Editing a nanobody against a cell wall hydrolase

The target, a cell wall hydrolase from Pyruvatibacter mobilis: MPTPIRHLPPPDVAGPPGHDDILFMTCVVVSLAGNGPEDSYVALAQMIRNRRDHALAHVSKGNPAHPLFGDGSWQLSCPPGHAVGVPSQLTRAHFRAMASICRVFAGEEKDLVDGATACHLHSETPSWSAQMIPTALIGDHFFCREQGSSI

The starting nanobody, numbered sequentially along the chain: EVQLQASGGGLVQAGGSLRLSCAASGSGVSVYYMAWYRQSPGKERELVAKSWSRYIFYADSVKGRFTISNDAAKNTVDLQMNSLKPEDTAVYYCNALASSDSDSSGIYRSVWGQGTQVTVSS

A model of the two together, with the target as the first chain:
Amino acid sequence: MPTPIRHLPPPDVAGPPGHDDILFMTCVVVSLAGNGPEDSYVALAQMIRNRRDHALAHVSKGNPAHPLFGDGSWQLSCPPGHAVGVPSQLTRAHFRAMASICRVFAGEEKDLVDGATACHLHSETPSWSAQMIPTALIGDHFFCREQGSSI
Amino acid sequence: EVQLQASGGGLVQAGGSLRLSCAASGSGVSVYYMAWYRQSPGKERELVAKSWSRYIFYADSVKGRFTISNDAAKNTVDLQMNSLKPEDTAVYYCNALASSDSDSSGIYRSVWGQGTQVTVSS
């Protein structure tokens, strides 16, 4: 018996982002990059997708969640501390970031970050970055991945 | 396309010194960041030193013994290694975040050299 409309089965976790996920990522990306260049928005979205791909691979092997990247939900694959809530009115930066994010998920953007799963401001040297492989500098952010990381 | 060439490795007695050099080349090359990593057999590659803008970073295991220096006009980075120990034995790789004429404005990509062997005998 199919589930009624108000009780539809949840979306496939491995699928593309829904509208709420896109809006959440937009707010995170704007929090990270401000009114930055569009390539910063593209790079951050690609990093979030890479983080989620690792989380899905981790969970598919029977683990409950990836310790850093979450359970395969888009929101938990975003960097922590940047979920600032959705404003009542979106700014120009939000619309620019959202358009870039949509191009990434439409397959219209080339890979800028070479598998990166983390980033930090180029003016910082977090202790965790010493063990990671730098992949790119785009806008104000260094992008990096773990050694030998593959899904 | 940016290429990195590392040189200066070799065999040295404990307590000795070596100087590694790495040069970036390519059409319209611009280098933001240069670093040295090393890898011992059976271990993961580890950061040794990095230099970008006015900042320098050293791994704790090499502080006070190694000195990184760069020449932005030549796009080179050197690593002066003094008071060498057997545990410094590794392949040393240079790394850069660099752009060339073929890259979009404001994008720097990671590039790696081939590595140079450093062996410190007791």
């Amino acid at each position: 018996m199919p589930t009624p409309i108000r009780h539809l089965p949840p979306p496939d976790v491995a699928g593309p982002p829904g509208h709420d996920d896109i809006l959440f990522m937009t707010c995170v990306v704007v929090s990270l990059a401000g009114n930055g260049p569009e390539d910063s928005y593209v790079a951050l979205a690609q990093m979030i997708r890479n983080r989620r791909d690792h989380a899905l691979a981790h969970v598919s092997k029977g683990n409950p969640a990836h310790p850093l990247f979450g359970d395969g939900s888009w929101q938990l694959s975003c960097p922590p501390g940047h979920a600032v809530g959705v404003p009542s009115q979106l700014t120009r930066a939000h619309f620019r970031a959202m358009a870039s994010i949509c191009r990434v998920f439409a397959g219209e953007e080339k890979d800028l970050v070479d598998g990166a799963t983390a980033c930090h401001l180029h003016s910082e040297t977090p202790s965790w970055s010493a063990q990671m492989i730098p992949t790119a500098l785009i806008g104000d952010h260094f992008f990096c991945r773990e050694q030998g990381s593959s899904i | 396309e940016v290429q990195l060439q590392a040189s200066g490795g070799g065999l040295v007695q404990a307590g000795g010194s070596l100087r590694l050099s790495c040069a970036a080349s390519g059409s319209g090359v611009s280098v933001y960041y240069m670093a040295w990593y090393r890898q011992s057999p059976g271990k993961e590659r580890e950061l040794v030193a990095k230099s970008w803008s006015r900042y320098i970073f050293y791994a704790d295991s090499v502080k006070g013994r190694f000195t990184i220096s760069n020449d932005a006009a030549k796009n080179t980075v050197d690593l002066q290694m003094n008071s060498l120990k057997p545990e410094d034995t590794a392949v040393y790789y240079c790394n850069a975040l660099a752009s060339s004429d073929s890259d979009s404005s404001g994008i720097y990509r990671s590039v790696w050299g081939q590595g140079t062997q450093v062996t410190v005998s007791s």

Nothing here has been made or tested; all structures and binding effects are computed predictions.

1. The first step changes the binder's tyrosine 33 to leucine and glycine 106 to phenylalanine. Tyr33, in CDR1, rests against the target's Pro134 and Phe142, while Gly106, in CDR3, only grazes its Leu137, Ile138 and Gly139. Model output for the pair is impaired binding, so the starting design remains the current lead. No reliable pose emerges. Losing an aromatic ring or crowding the glycine's spot could each be responsible.

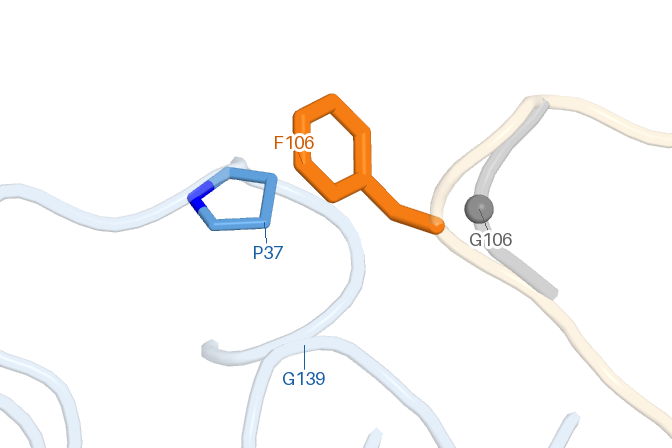
Glycine 106 to phenylalanine near the target's Pro37 and Gly139, with the old side chain gray, the new one orange and target residues blue. The close-ups each come from a single predicted structure, whose polar contacts are dashed; a bond that most other predictions lack is treated as absent in the text.

2. Isoleucine 107 to arginine alters a CDR3 residue lying against the target's Asp39 and Ile138. Here's the deal with this variant: it is predicted to bind worse, and is dropped. The model cannot place it with confidence. A nearby aspartate does not guarantee a salt bridge, and the branched, nonpolar isoleucine probably suits Ile138 better.

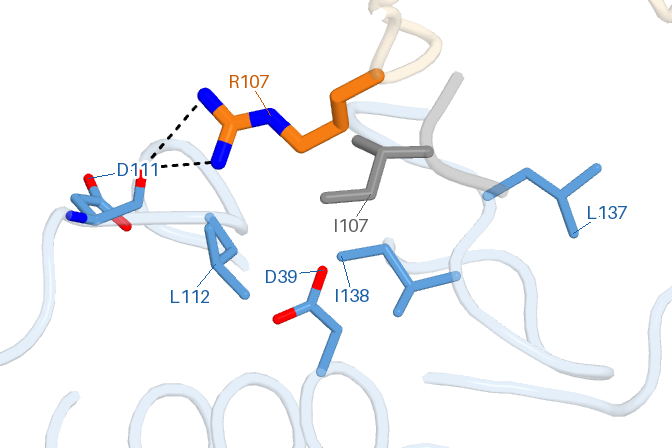
Isoleucine 107 to arginine, with the target's Asp39, Asp111, Leu112, Leu137 and Ile138.

3. Tyrosine 32 to phenylalanine removes a hydroxyl in CDR1. Tyr32 hydrogen-bonds to the target's His122 and nestles against that residue, Leu137 and Phe142. As a result of the edit, predicted affinity increases greatly, and this becomes the current lead. Phe32 keeps all three neighbors without the hydrogen bond. Elsewhere, the binder's Tyr55 gains packing and a hydrogen bond to the backbone at the target's Ser123, and the binder's Phe57 reaches the target's Ala130. The benefit may come partly from CDR2 settling differently.

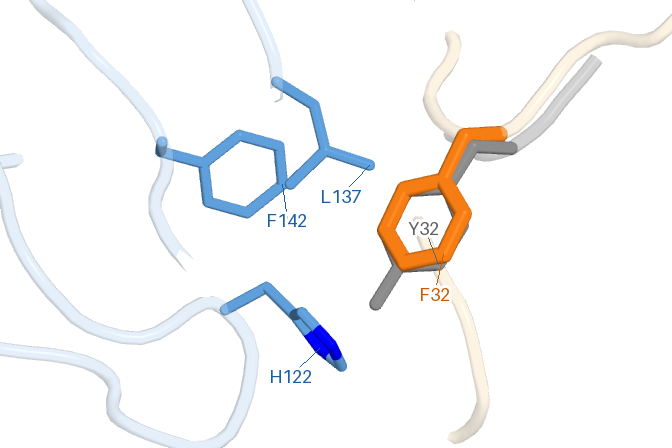
Tyrosine 32 to phenylalanine, with the target's His122, Leu137 and Phe142.

4. This step combines lysine 50 to methionine with glycine 106 to methionine. Lys50, in CDR2, hydrogen-bonds to the backbone of the target's Ser129, and Gly106 skims the target around Ile138. The model reports severely impaired binding, and the lead stands. There is no trustworthy pose. Methionine cannot donate lysine's hydrogen bond, but this is also another setback involving bulk at 106, so the cause is unresolved.

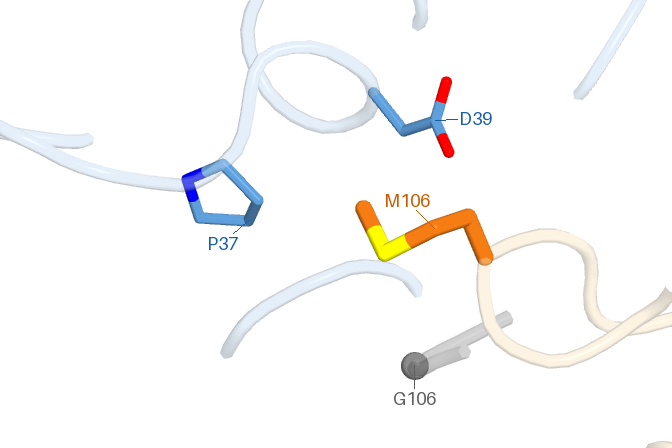
Glycine 106 to methionine, overlaid on the earlier pose near the target's Pro37 and Asp39.

5. Phenylalanine 32 to tyrosine comes with tyrosine 33 to isoleucine. Phe32 touches the target's His122, Leu137 and Phe142, and Tyr33 its Pro134 and Phe142. This variant is expected to bind much worse, and is set aside. It finds no dependable pose. Undoing step 3 may cost something, and isoleucine lacks the flat face that a ring presents to proline.

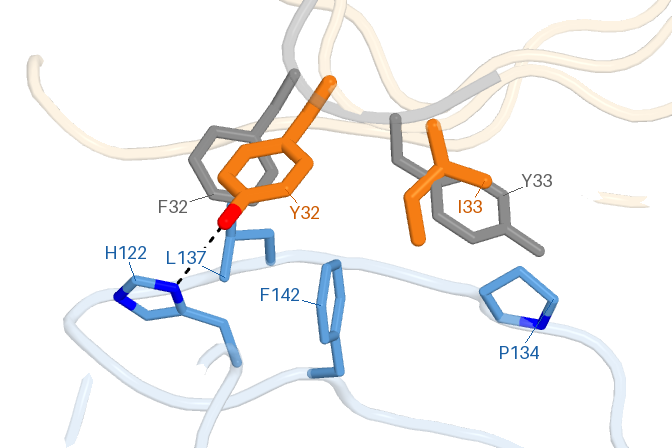
Phenylalanine 32 to tyrosine and tyrosine 33 to isoleucine, with the target's His122, Pro134, Leu137 and Phe142.

6. Serine 105 to proline changes a CDR3 residue that has no persistent contact with the target. As a result, computed affinity decreases, and serine stays. Pro105 makes no lasting contact either, so contacts do not explain the loss. Proline may restrict the shapes the loop can adopt.

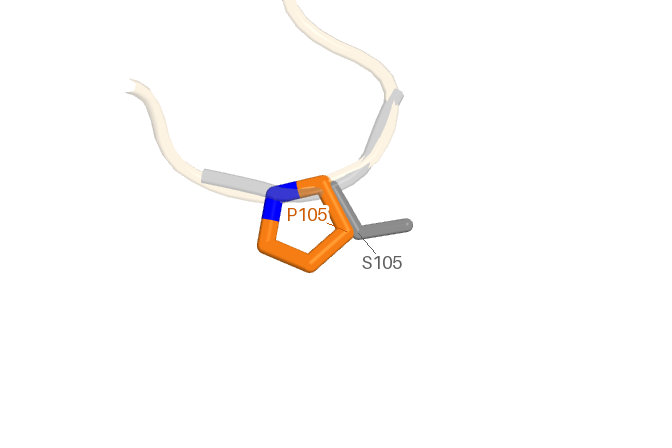
Serine 105 to proline, with no target residue close enough to draw.

7. Phenylalanine 32 to arginine replaces the ring lying among the target's His122, Leu137 and Phe142. Model output is sharply impaired binding, so the lead is unchanged. Of those neighbors, Arg32 retains only Leu137. A flexible, charged chain seems a poor substitute on this largely nonpolar patch.

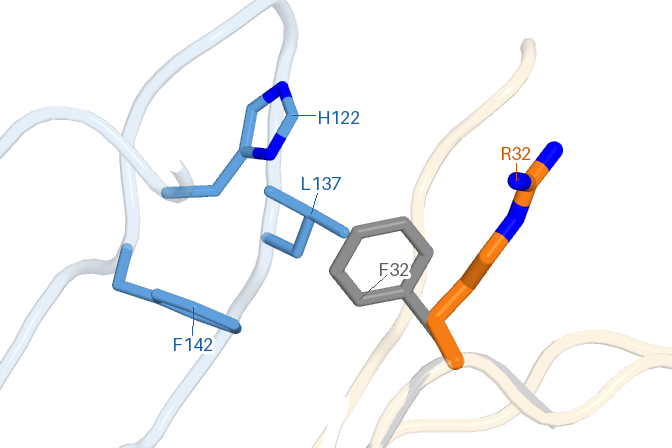
Phenylalanine 32 to arginine, with the target's His122, Leu137 and Phe142.

8. This step pairs tyrosine 55 to phenylalanine with serine 110 to leucine. Tyr55, in CDR2, touches the target's Ser123 and Thr125 and hydrogen-bonds to the Ser123 backbone. Ser110, in CDR3, hydrogen-bonds to the target's Pro134 backbone and sits against Thr135, pairing with it backbone to backbone. Here's the deal: the variant is predicted to bind better, and both edits enter the current lead. The hydroxyl bonds disappear, but Phe55 keeps its packing, and Leu110 keeps the Thr135 contacts while reaching the target's Ile133. The binder's Lys50 adds a hydrogen bond to the target's Ala130 backbone, and the binder's Leu97 meets the target's Thr135. Extra nonpolar contact plausibly helps, though neither edit can be credited alone.

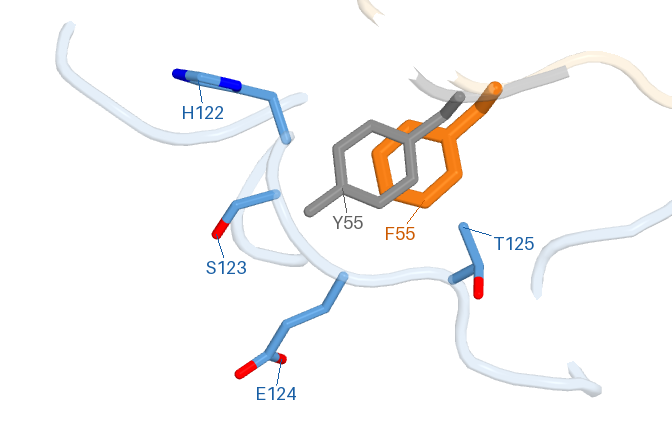
Tyrosine 55 to phenylalanine, with the target's His122, Ser123, Glu124 and Thr125.

9. Tyrosine 33 to tryptophan enlarges the ring against the target's Pro134 and Phe142. Predicted affinity falls steeply as a result, and Tyr33 stays. No convincing pose is found. Aromatic character is evidently not enough, perhaps because the double ring is too large for this site.

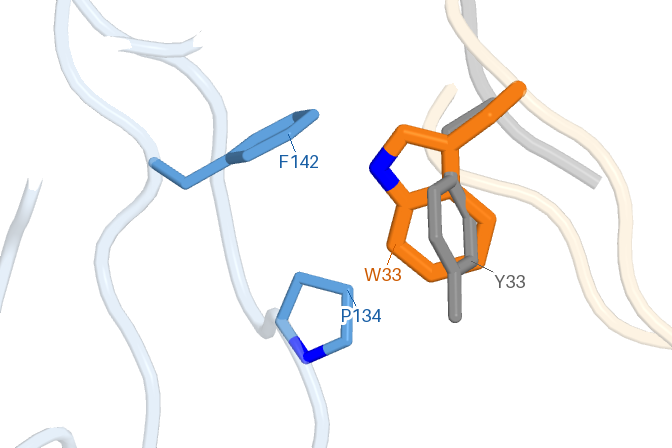
Tyrosine 33 to tryptophan, overlaid on the earlier pose with the target's Pro134 and Phe142.

10. Phenylalanine 57 to tyrosine accompanies arginine 109 to lysine. Phe57, in CDR2, leans on the target's Thr125, while Arg109, in CDR3, brushes its Asp111, Leu112 and Thr135. The model reports essentially unaltered binding, so the lead is kept. Tyr57 now touches the target's Ala130 and hydrogen-bonds to its Gln131, and Lys109 lies against its Leu112. New contacts need not bring a gain, possibly because they only replace interactions with water or earlier neighbors.

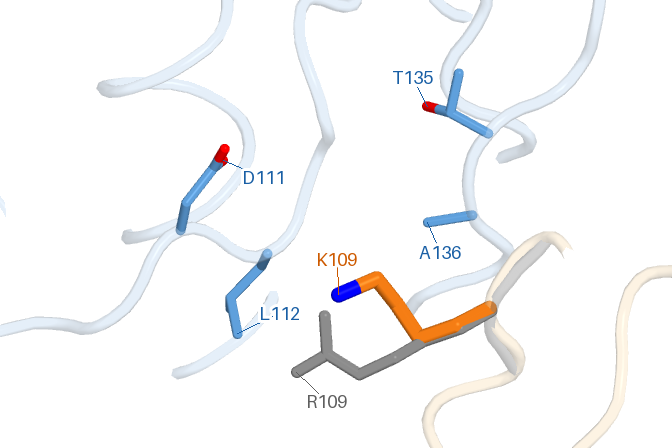
Arginine 109 to lysine, with the target's Asp111, Leu112, Thr135 and Ala136.

11. Phenylalanine 55 to threonine shrinks the side chain covering the target's Ser123 and Thr125. This variant is expected to bind worse, and is not kept. Thr55 scarcely reaches Thr125, and the binder's Lys50 loses its bond to the target's Ala130. Threonine is probably too short to cover this target loop as either ring does.

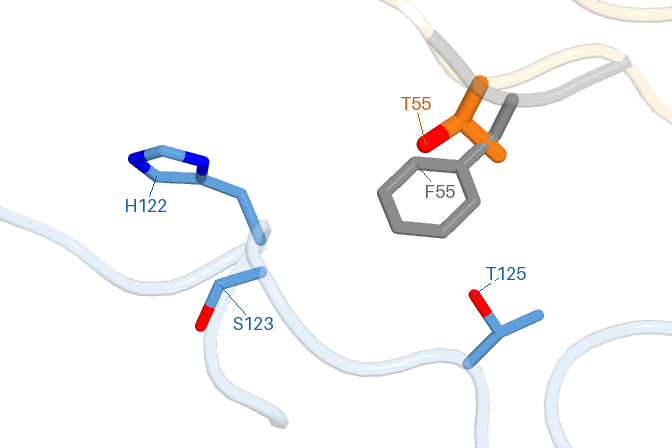
Phenylalanine 55 to threonine, with the target's His122, Ser123 and Thr125.

12. Tryptophan 52 to phenylalanine comes with phenylalanine 55 to tyrosine. Trp52, in CDR2, hydrogen-bonds to the target's His122 backbone and touches its Thr125 and Phe142, while Phe55 covers its Ser123 and Thr125. As a result of these edits, computed affinity drops heavily, and the lead stands. The pose becomes uncertain. Since earlier leads accommodate Tyr55, suspicion falls on losing tryptophan's broad ring and NH donor, although that edit is not isolated.

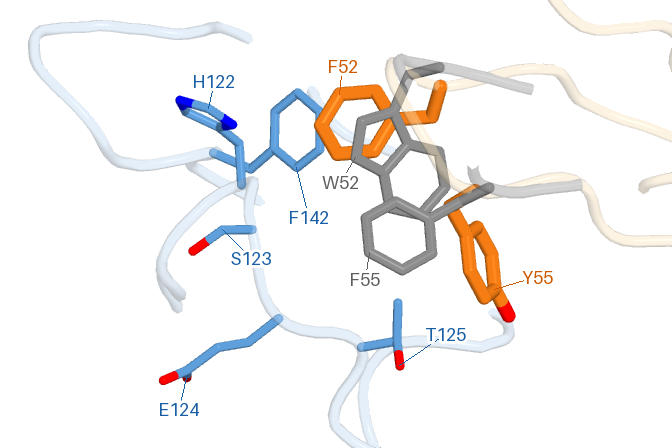
Tryptophan 52 to phenylalanine and phenylalanine 55 to tyrosine, overlaid on the earlier pose with the target's His122 through Thr125 and Phe142.

13. Phenylalanine 32 to glutamine is paired with tyrosine 33 to phenylalanine. The original rings share the target's Phe142, with Phe32 also on its His122 and Leu137 and Tyr33 on its Pro134. Model output is greatly impaired binding, and both edits are discarded. Phe33 preserves tyrosine's contacts, whereas Gln32 holds only Leu137. The resemblance to step 7 suggests position 32 is the trouble, without clearing Phe33.

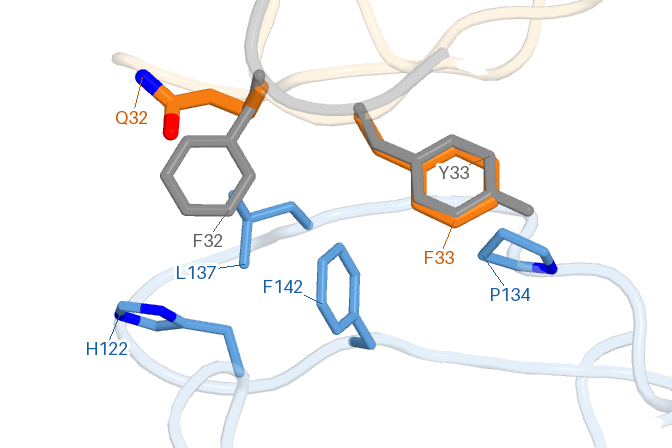
Phenylalanine 32 to glutamine and tyrosine 33 to phenylalanine, with the target's His122, Pro134, Leu137 and Phe142.

14. Phenylalanine 32 to tyrosine returns, now with tyrosine 108 to histidine. Phe32 occupies the target's His122, Leu137 and Phe142 patch; Tyr108, in CDR3, rests on Leu137 and pairs with its backbone. Here's the deal with this one: it is predicted to bind about the same, so the lead remains. Tyr32 regains the His122 hydrogen bond, His108 keeps both Leu137 interactions, and the binder's Ile107 picks up the target's Leu112. Phenylalanine's advantage in step 3 may therefore depend on context, or His108 may offset its loss.

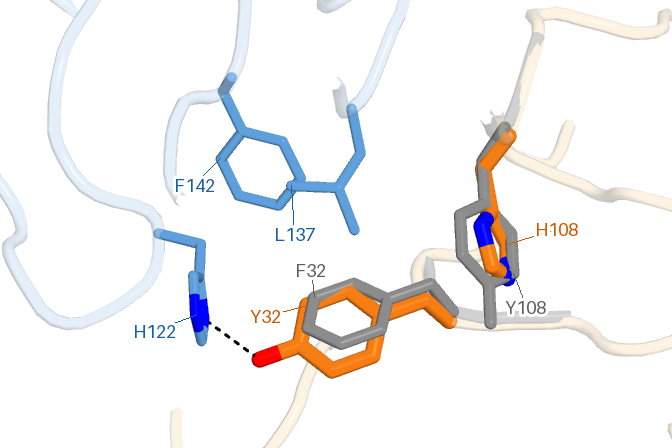
Phenylalanine 32 to tyrosine and tyrosine 108 to histidine, with the target's His122, Leu137 and Phe142.

15. Phenylalanine 57 to glutamine removes a ring resting on the target's Thr125. Predicted affinity holds roughly steady, and the lead is retained. Gln57 hardly meets Thr125, and the binder's Lys50 loses its bond to the target's Ala130. Neither contact appears essential, which also points to lost packing as the likelier cause in step 11.

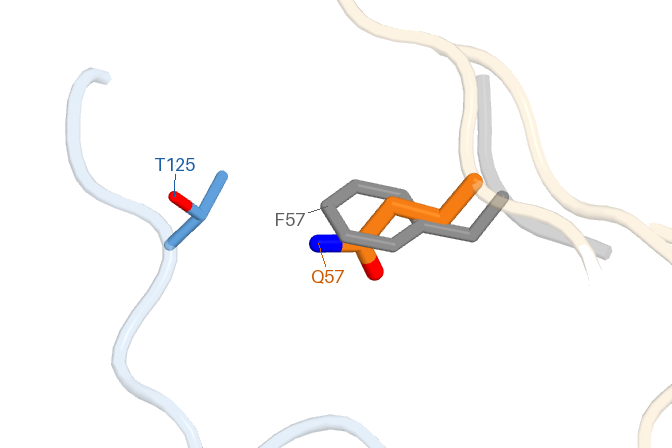
Phenylalanine 57 to glutamine, with the target's Thr125.

16. Phenylalanine 32 to isoleucine puts a branched chain where the ring meets the target's His122, Leu137 and Phe142. The model reports impaired binding, so Phe32 stays. Ile32 keeps Leu137 and Phe142 but misses His122, while the binder's Lys50 gains packing on the target's Ala130. The loss is milder than with arginine, suggesting that nonpolar bulk does part of the job and a ring completes it.

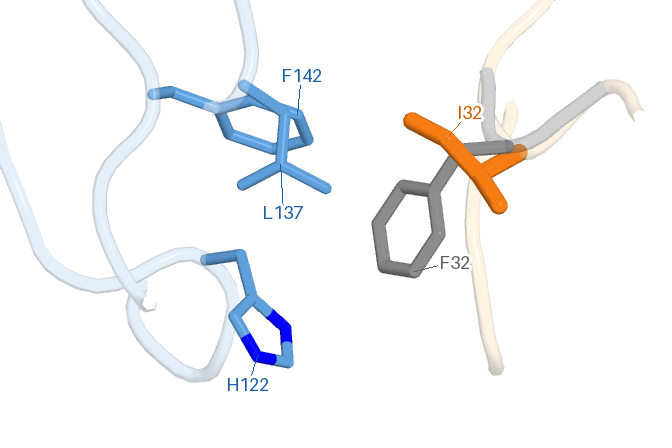
Phenylalanine 32 to isoleucine, with the target's His122, Leu137 and Phe142.

The best design overall comes from step 8 and carries tyrosine 32 to phenylalanine, tyrosine 55 to phenylalanine and serine 110 to leucine. It is predicted to bind far better than the start, with a confidently modelled interface.

Its sequence: EVQLQASGGGLVQAGGSLRLSCAASGSGVSVFYMAWYRQSPGKERELVAKSWSRFIFYADSVKGRFTISNDAAKNTVDLQMNSLKPEDTAVYYCNALASSDSDSSGIYRLVWGQGTQVTVSS

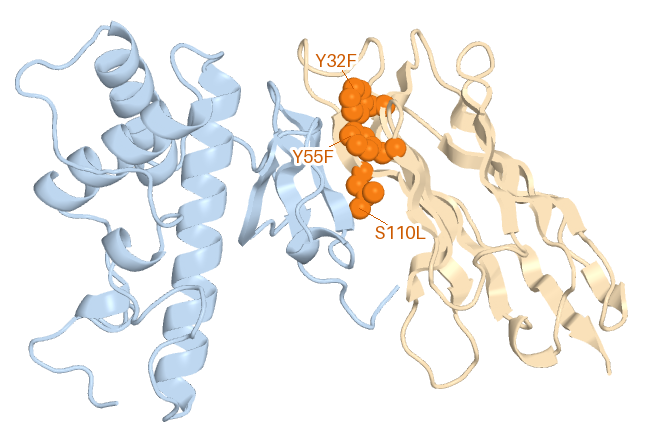
The whole final complex, with the target pale blue, the binder pale orange and side chains that differ from the start as orange spheres.

The predictions favor a cluster of aromatic rings on the binder. Position 32 needs a ring spanning the target's His122, Leu137 and Phe142, with phenylalanine best supported. Tyr33 covers the target's Pro134 and Phe142, Trp52 bonds to its His122 backbone, and Phe55 covers its Ser123 and Thr125.

Along the target's strand from Ile133 to Ile138, they favor backbone pairing through binder positions 108 and 110, with nonpolar packing from Leu97, Ile107, Leu110 and Trp112. The binder's Lys50 bonds to the target's backbone at Ser129 and Ala130, and its framework residues Tyr37 and Arg45 meet the target's Gln147, though none of these is edited alone. Binder position 57 looks tolerant, as do conservative changes at 108 and 109, seen only in pairs.

The predictions argue against flexible polar or charged chains at binder position 32, tryptophan at 33, a small residue at 55, proline at 105 and arginine at 107. On the weaker evidence of paired edits, they also discourage aliphatic residues at 33, bulk at 106, and replacing Lys50 or Trp52.